Side-chain swaps in a minibinder for FliW

The target is the flagellar assembly factor FliW from Bacillota.

Target sequence: MQVKTARFGVLDVDRERLLTFPQGMVGFPHLQRYFFVPVPENNLFVWLQALDDSEIAFLMVDPFIFFPDYDVHLSEADCEFLQLGHPDEATLLTVVTIPPDGVRGMTANLLAPVVINVRKALGRQVILDGSGYRTKHPLFRGVPEPARRCACR

Starting binder sequence: MSLEDFREELREAIRSKNGERIVYLLEKYAERFGDEALEVFVEVFKEFVSDEKAEKLLKIAMEYIKNGDEKALMFMLVNIEYAFREVPQ

Nothing here was measured: the structures and the effects on binding are all computed predictions.

Rate Leu77→Tyr, in the binder's fifth helix: does it help, hurt, or make no difference?

Prediction: It hurts. In the starting design, Leu77 rests against the target's Phe140, but with tyrosine there the binder has no reliable placement on FliW. The larger ring may be hard to accommodate in this particular sequence context. The starting design remains the parent, meaning the best design so far and the basis for the next mutant.

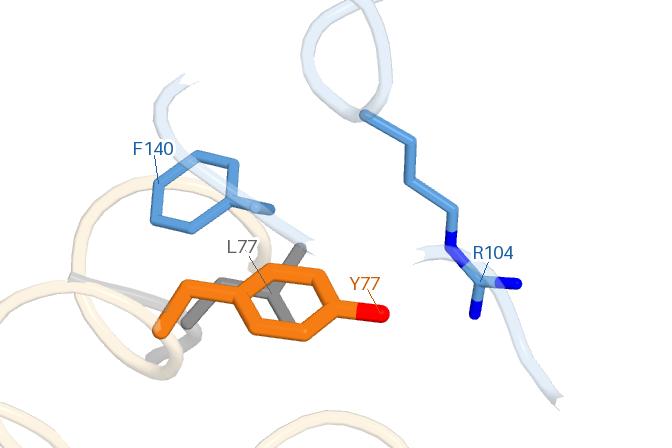
Leu77→Tyr near target Arg104 and Phe140, with the old side chain gray, the new one orange and the target's residues blue. Throughout, dashed lines are the polar contacts of just the one model drawn; the text follows the consensus of the predictions, so the two can differ.

Is Ile60→Tyr, in helix 4, likely to improve, impair, or maintain binding?

Prediction: Likely to improve it. Ile60 has no steady hold on the target, whereas tyrosine hydrogen bonds to FliW's Asn42 and the backbone of its Glu41. Its length and hydroxyl tip probably suit this polar loop. Elsewhere, binder Glu27 gains a salt bridge and binder Tyr64 a hydrogen bond, both with target Arg104. Binder Glu20 also meets target Arg141, while binder Glu70 loses its hydrogen bond to the backbone of target Val103. This mutant becomes the parent.

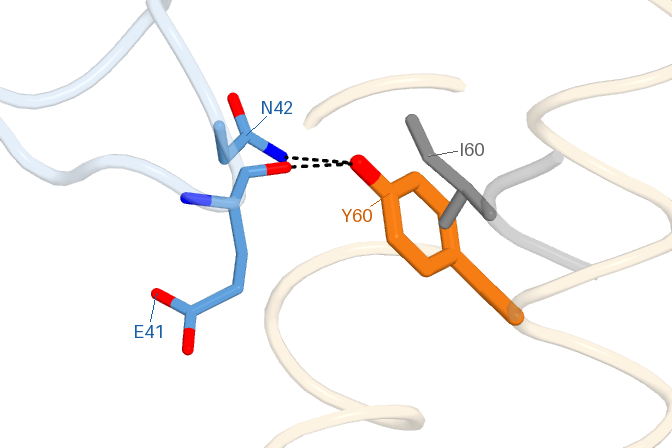
Ile60→Tyr with target Glu41 and Asn42.

Lys71→Tyr, in helix 5: keep or toss, binding-wise?

Prediction: Toss; binding is expected to be far worse. The parent's Lys71 forms a salt bridge with target Glu41, and the mutant cannot be positioned with confidence. A flexible, positively charged side chain seems a much better neighbor for that acidic residue than a bulky neutral ring.

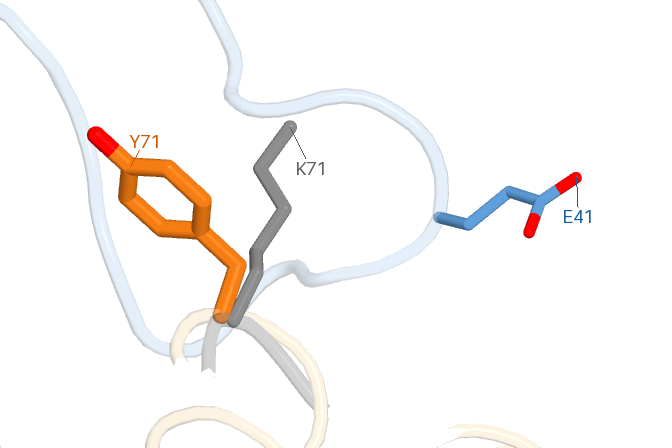
Lys71→Tyr with target Glu41.

Would you keep the helix 5 mutant Phe75→His or drop it?

Prediction: Drop it; modelled binding suffers. Phe75 nestles among Val39, Glu41, Asn42 and Phe45 in a target loop. With histidine, the arrangement of the complex becomes uncertain. Histidine is still aromatic, but it is smaller and more polar, so it probably covers the valine and phenylalanine less well.

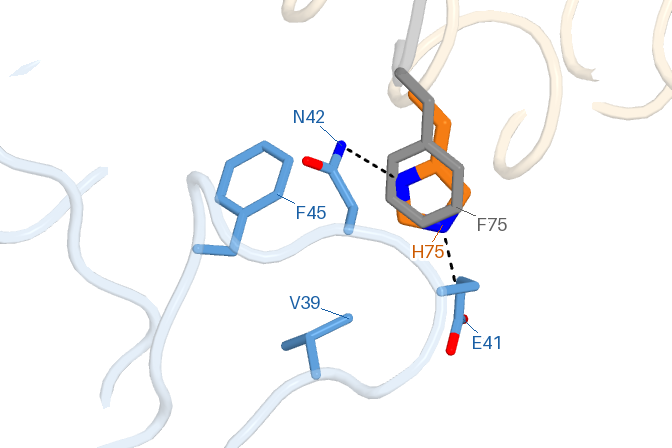
Phe75→His with target Val39, Glu41, Asn42 and Phe45.

Rate Asn79→Asp, in helix 5: helpful, harmful, or neutral?

Prediction: Neutral. Asn79 hydrogen bonds to target Asn42, and aspartate does the same. The two side chains have nearly the same shape and both can accept a hydrogen bond, which may be why the added charge matters little. The parent keeps Asn79.

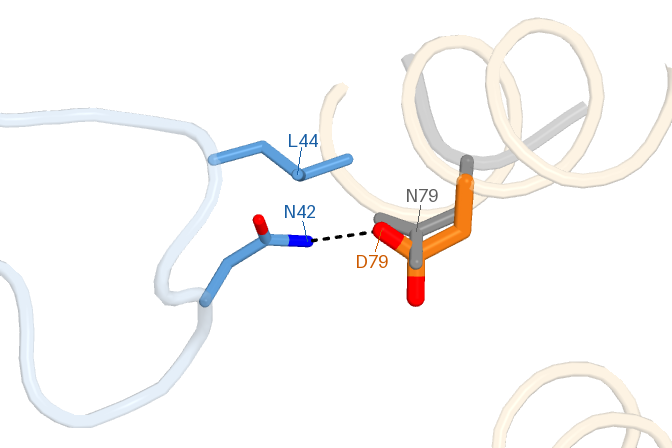
Asn79→Asp with target Asn42 and Leu44.

Would you estimate that Tyr60→Gln, in helix 4, improves, impairs, or maintains binding?

Prediction: It likely impairs binding, and severely. Tyr60 hydrogen bonds to target Asn42 and the Glu41 backbone, while the glutamine mutant finds no convincing fit on FliW. Glutamine can form hydrogen bonds too, so polarity alone appears insufficient. Tyrosine may supply a reach and rigidity that both glutamine and the original isoleucine lack, and it stays.

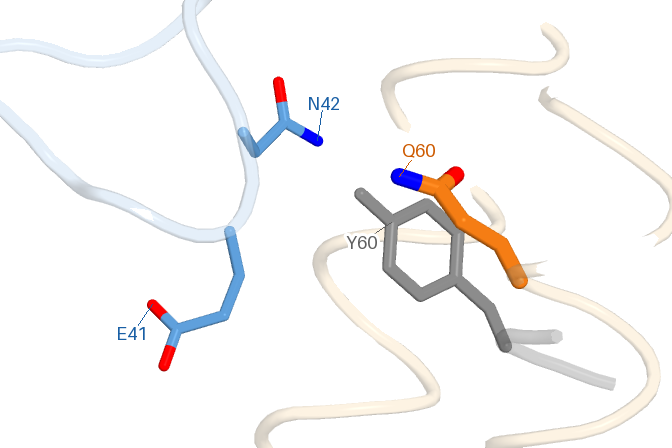
Tyr60→Gln with target Glu41 and Asn42.

Leu77→Tyr in helix 5, this time on the parent carrying Tyr60: keep or toss?

Prediction: Keep; computed binding improves greatly. In this parent, Leu77 touches target Arg104 and Phe140. Tyrosine lies against FliW's Phe66, Leu139 and Phe140 and hydrogen bonds to the backbone of Leu139 and Arg141, a plausible match for a greasy ring with a polar tip. Nearby, binder Leu73 picks up target Phe140, binder Val78 picks up target Ile65, and binder Glu70 regains its bond to the Val103 backbone, though binder Glu20 loses touch with target Gly142.

The same swap hurt the starting design, and the two parents differ only at position 60. Perhaps Tyr60 steadies the binder in a position where the larger ring fits. The new parent carries both tyrosines.

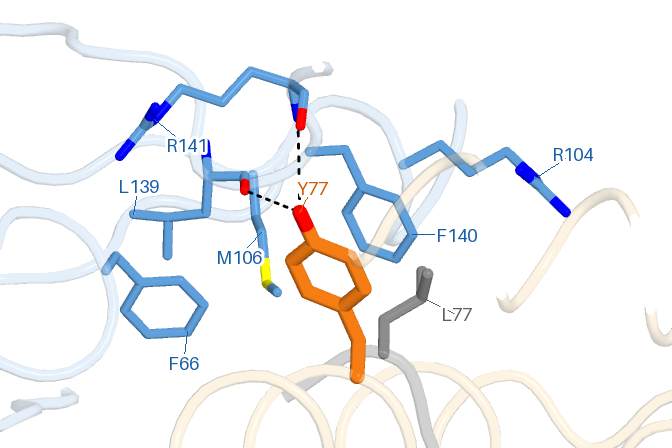
Leu77→Tyr with target Phe66, Arg104, Met106, Leu139, Phe140 and Arg141.

Would you keep or drop Leu73→Ile, in helix 5?

Prediction: Drop it; binding is expected to suffer badly. Leu73 sits against target Val103, Arg104 and Phe140, and with isoleucine no dependable complex emerges. The two residues are equal in size, but isoleucine branches closer to the backbone, suggesting that shape matters here as well as hydrophobicity.

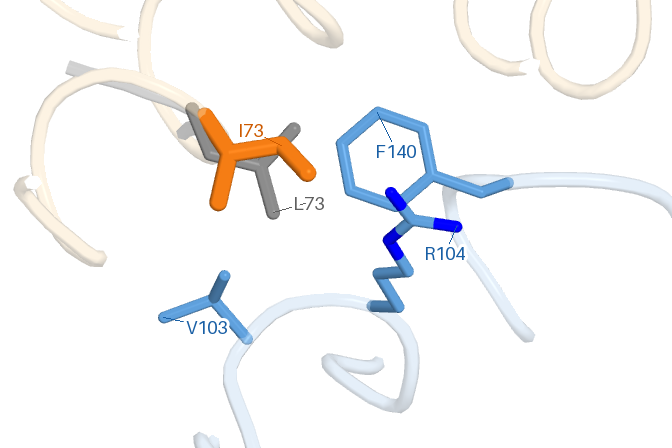
Leu73→Ile with target Val103, Arg104 and Phe140.

Rate Phe75→Leu, in helix 5: does it help, hurt, or change nothing?

Prediction: It hurts a great deal. Leucine still meets target Asn42 and Phe45 but gives up the ring's contacts with Val39 and Glu41. Binder Asn79 also loses its hydrogen bond to target Asn42, and a new salt bridge from binder Lys59 to target Glu41 does not make up the difference. Together with the histidine result, this suggests the loop prefers a broad, largely nonpolar ring. Phe75 stays.

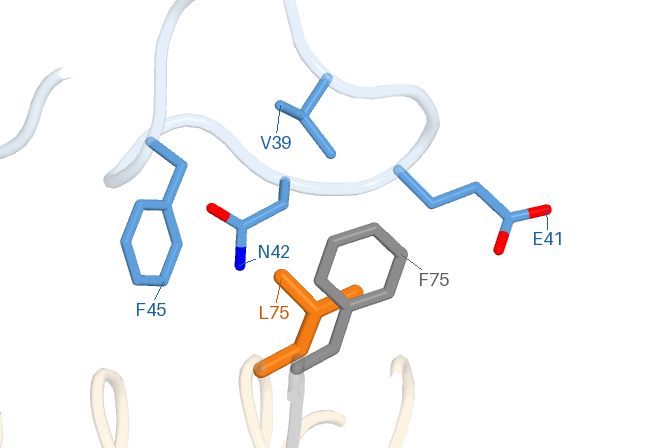
Phe75→Leu with target Val39, Glu41, Asn42 and Phe45.

Is Tyr64→Arg, in helix 4, likely to improve, impair, or maintain binding?

Prediction: Likely to impair it sharply. Tyr64 hydrogen bonds to target Arg104, and after the swap it is unclear how the binder sits. Bringing a positive charge close to the target's arginine may turn an attraction into a repulsion. The parent retains Tyr64.

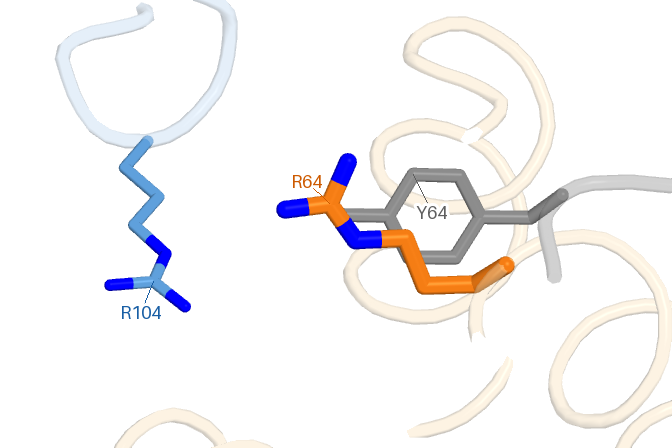
Tyr64→Arg with target Arg104.

Tyr82→Met, late in helix 5: keep or toss, as far as binding goes?

Prediction: Toss; modelled binding worsens. Both side chains lean on target Leu44 and Ile65, so the contacts alone do not explain the drop. A stiff, flat ring may simply cover this hydrophobic patch better than a flexible chain.

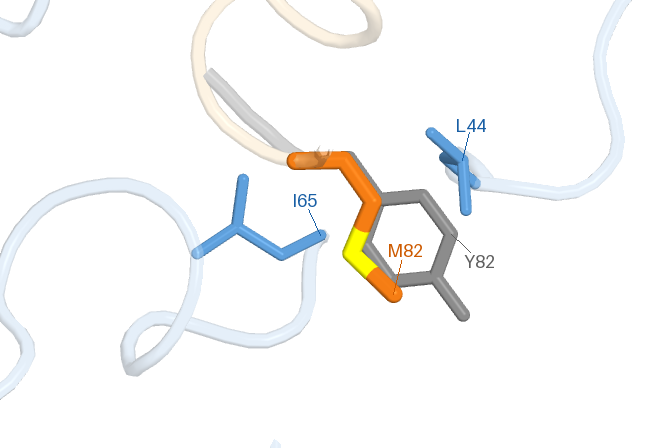
Tyr82→Met with target Leu44 and Ile65.

Would you keep Arg85→Asn, toward the end of helix 5, or drop it?

Prediction: Drop it; binding is expected to suffer. Arg85 forms a salt bridge with target Asp62, while asparagine makes no lasting contact with FliW, probably because it is too short to reach. A salt bridge appears between binder Glu81 and target Arg141, but the mutant still falls behind the parent.

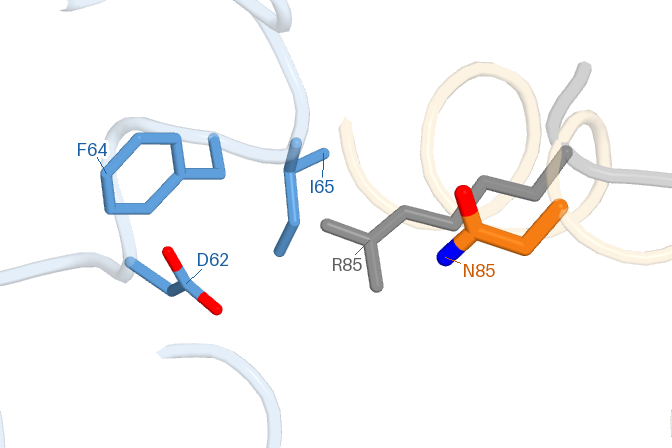
Arg85→Asn with target Asp62, Phe64 and Ile65.

How would you rate Glu81→Val, in helix 5: helpful, harmful, or neutral?

Prediction: Neutral. Glu81 rests on target Phe66, and valine touches Ile65 as well. Meanwhile, the salt bridge between binder Arg85 and target Asp62 disappears. The gain and the loss may roughly cancel, and the swap is not carried forward.

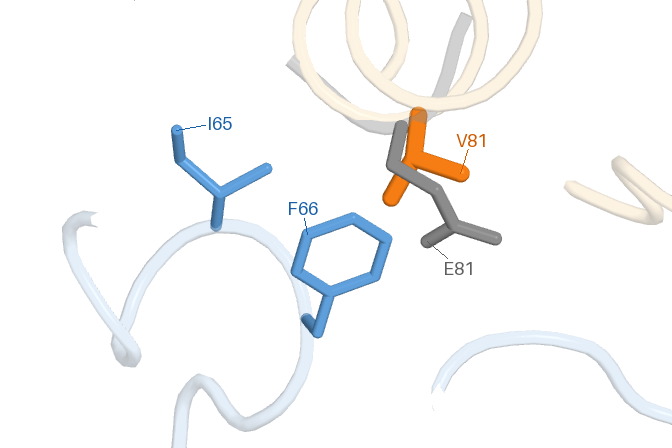
Glu81→Val with target Ile65 and Phe66.

Would you estimate that Glu81→Asn, at the same spot, improves, impairs, or maintains binding?

Prediction: It likely improves binding. Like valine, asparagine adds target Ile65 to the existing contact with Phe66, but here binder Arg85 keeps its hold on target Asp62. Gaining the new contact without disturbing that neighbor may be what separates the two swaps, though the contacts cannot settle it. Asn81 joins Tyr60 and Tyr77 in the parent.

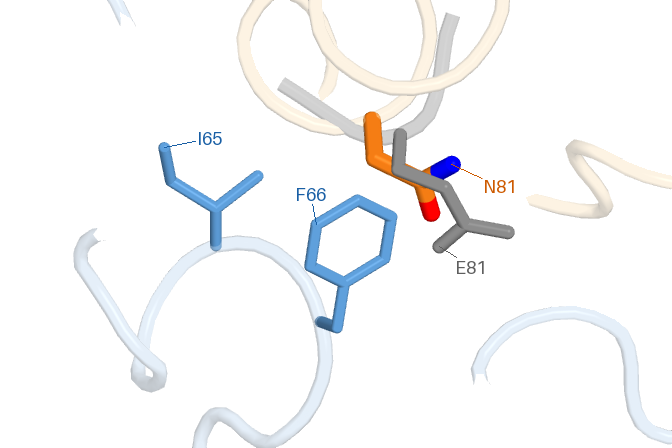
Glu81→Asn with target Ile65 and Phe66.

Tyr77→Arg, in helix 5: keep or toss, binding-wise?

Prediction: Toss; computed binding is far worse. The parent's Tyr77 fits against target Phe66, Leu139 and Phe140 and hydrogen bonds to the Leu139 backbone. The arginine mutant has no trustworthy placement. Arginine is long enough, but its charge is probably unwelcome among these hydrophobic side chains.

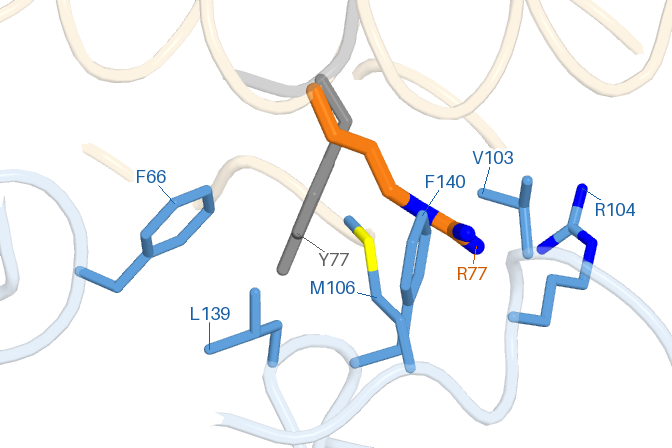
Tyr77→Arg laid onto the parent's pose, with target Phe66, Val103, Arg104, Met106, Leu139 and Phe140.

Would you keep the helix 5 mutant Phe75→Tyr or drop it?

Prediction: Either way; expected binding hardly shifts. In the current parent, Phe75 contacts target Val39, Asn42 and Phe45. Tyrosine preserves these contacts and also reaches Glu41. Unlike histidine and leucine, it retains the six-membered aromatic ring, which appears to be the important feature. The parent continues with Phe75.

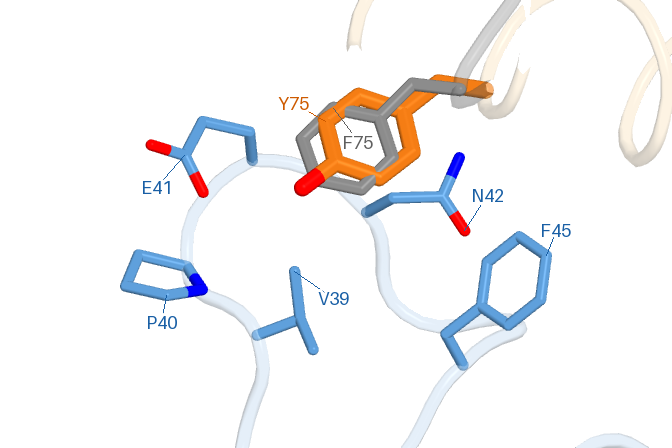
Phe75→Tyr with target Val39, Pro40, Glu41, Asn42 and Phe45.

Rate Tyr24→Arg, in helix 2: does it help, hurt, or make no difference?

Prediction: It makes little difference. Neither side chain engages FliW consistently, which probably explains why such a large chemical change is tolerated. Binder Glu20 stops resting against target Arg141, at no evident cost. The parent is unchanged.

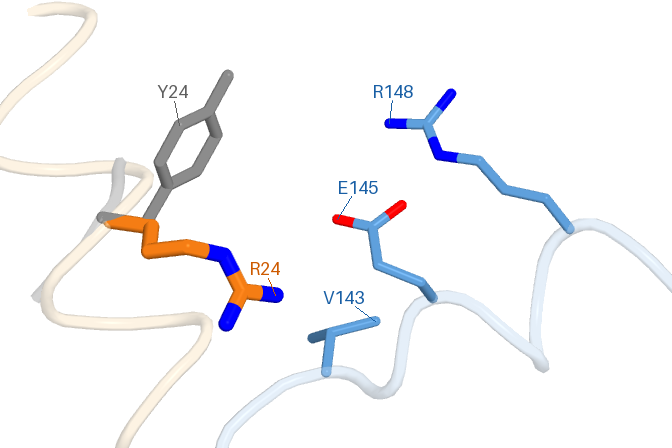
Tyr24→Arg with target Val143, Glu145 and Arg148.

Is Arg85→Tyr, in helix 5, likely to improve, impair, or maintain binding?

Prediction: Likely to maintain it. The salt bridge to target Asp62 goes, and tyrosine only grazes Asp62, Phe64 and Ile65, while binder Glu70 settles against target Val103. The salt bridge therefore seems dispensable. Given the result with asparagine, a side chain large enough to reach this surface may be what counts. The parent keeps Arg85.

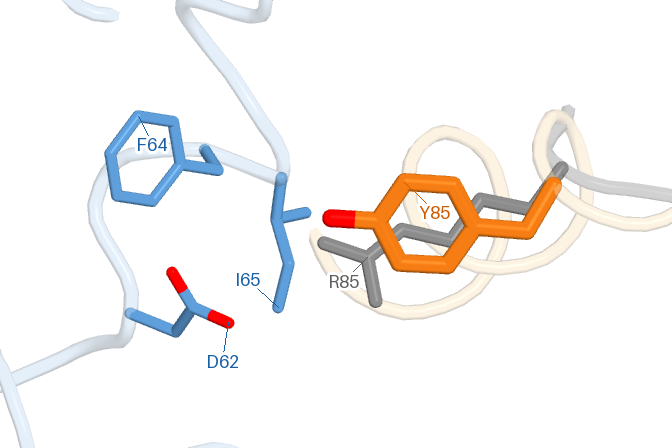
Arg85→Tyr with target Asp62, Phe64 and Ile65.

The best design of the series carries Ile60→Tyr, Leu77→Tyr and Glu81→Asn. It ranks far above the starting design, and its interface is predicted with confidence.

Final binder sequence: MSLEDFREELREAIRSKNGERIVYLLEKYAERFGDEALEVFVEVFKEFVSDEKAEKLLKYAMEYIKNGDEKALMFMYVNINYAFREVPQ

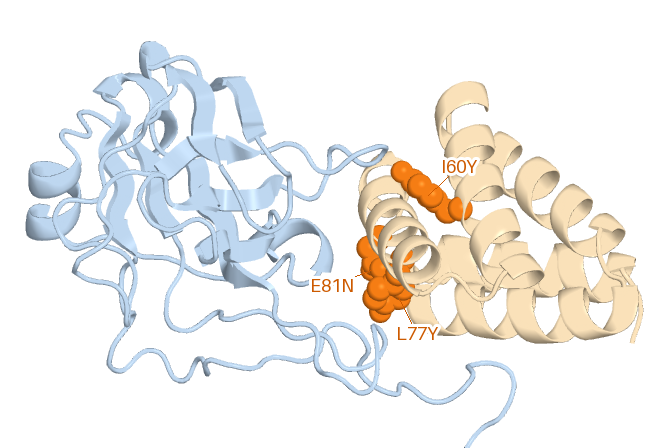
The whole final complex, with the target pale blue, the binder pale orange and the side chains that differ from the start as orange spheres.

The predictions favor a binder whose fifth helix presents a hydrophobic face to FliW. That means leucine at 73 against target Val103, Arg104 and Phe140, phenylalanine or tyrosine at 75 against the target loop from Val39 to Phe45, and tyrosine at 82 over target Leu44 and Ile65. Tyrosine at 77 suits the patch of target Phe66, Leu139 and Phe140, provided binder Tyr60 is present. Binder Met74 and Val78 complete the modelled face, though neither was varied.

Around that face, the predictions favor well-placed polar groups: Tyr60 and Lys71 toward the target loop bearing Glu41 and Asn42, asparagine or aspartate at 79 for target Asn42, and Tyr64 toward target Arg104. Asparagine does best of the residues tried at 81, and 85 accepts arginine or tyrosine. They argue against arginine at 64 or 77, isoleucine at 73, tyrosine at 71 and a short asparagine at 85, and against giving up the six-membered rings at 60, 75 and 82.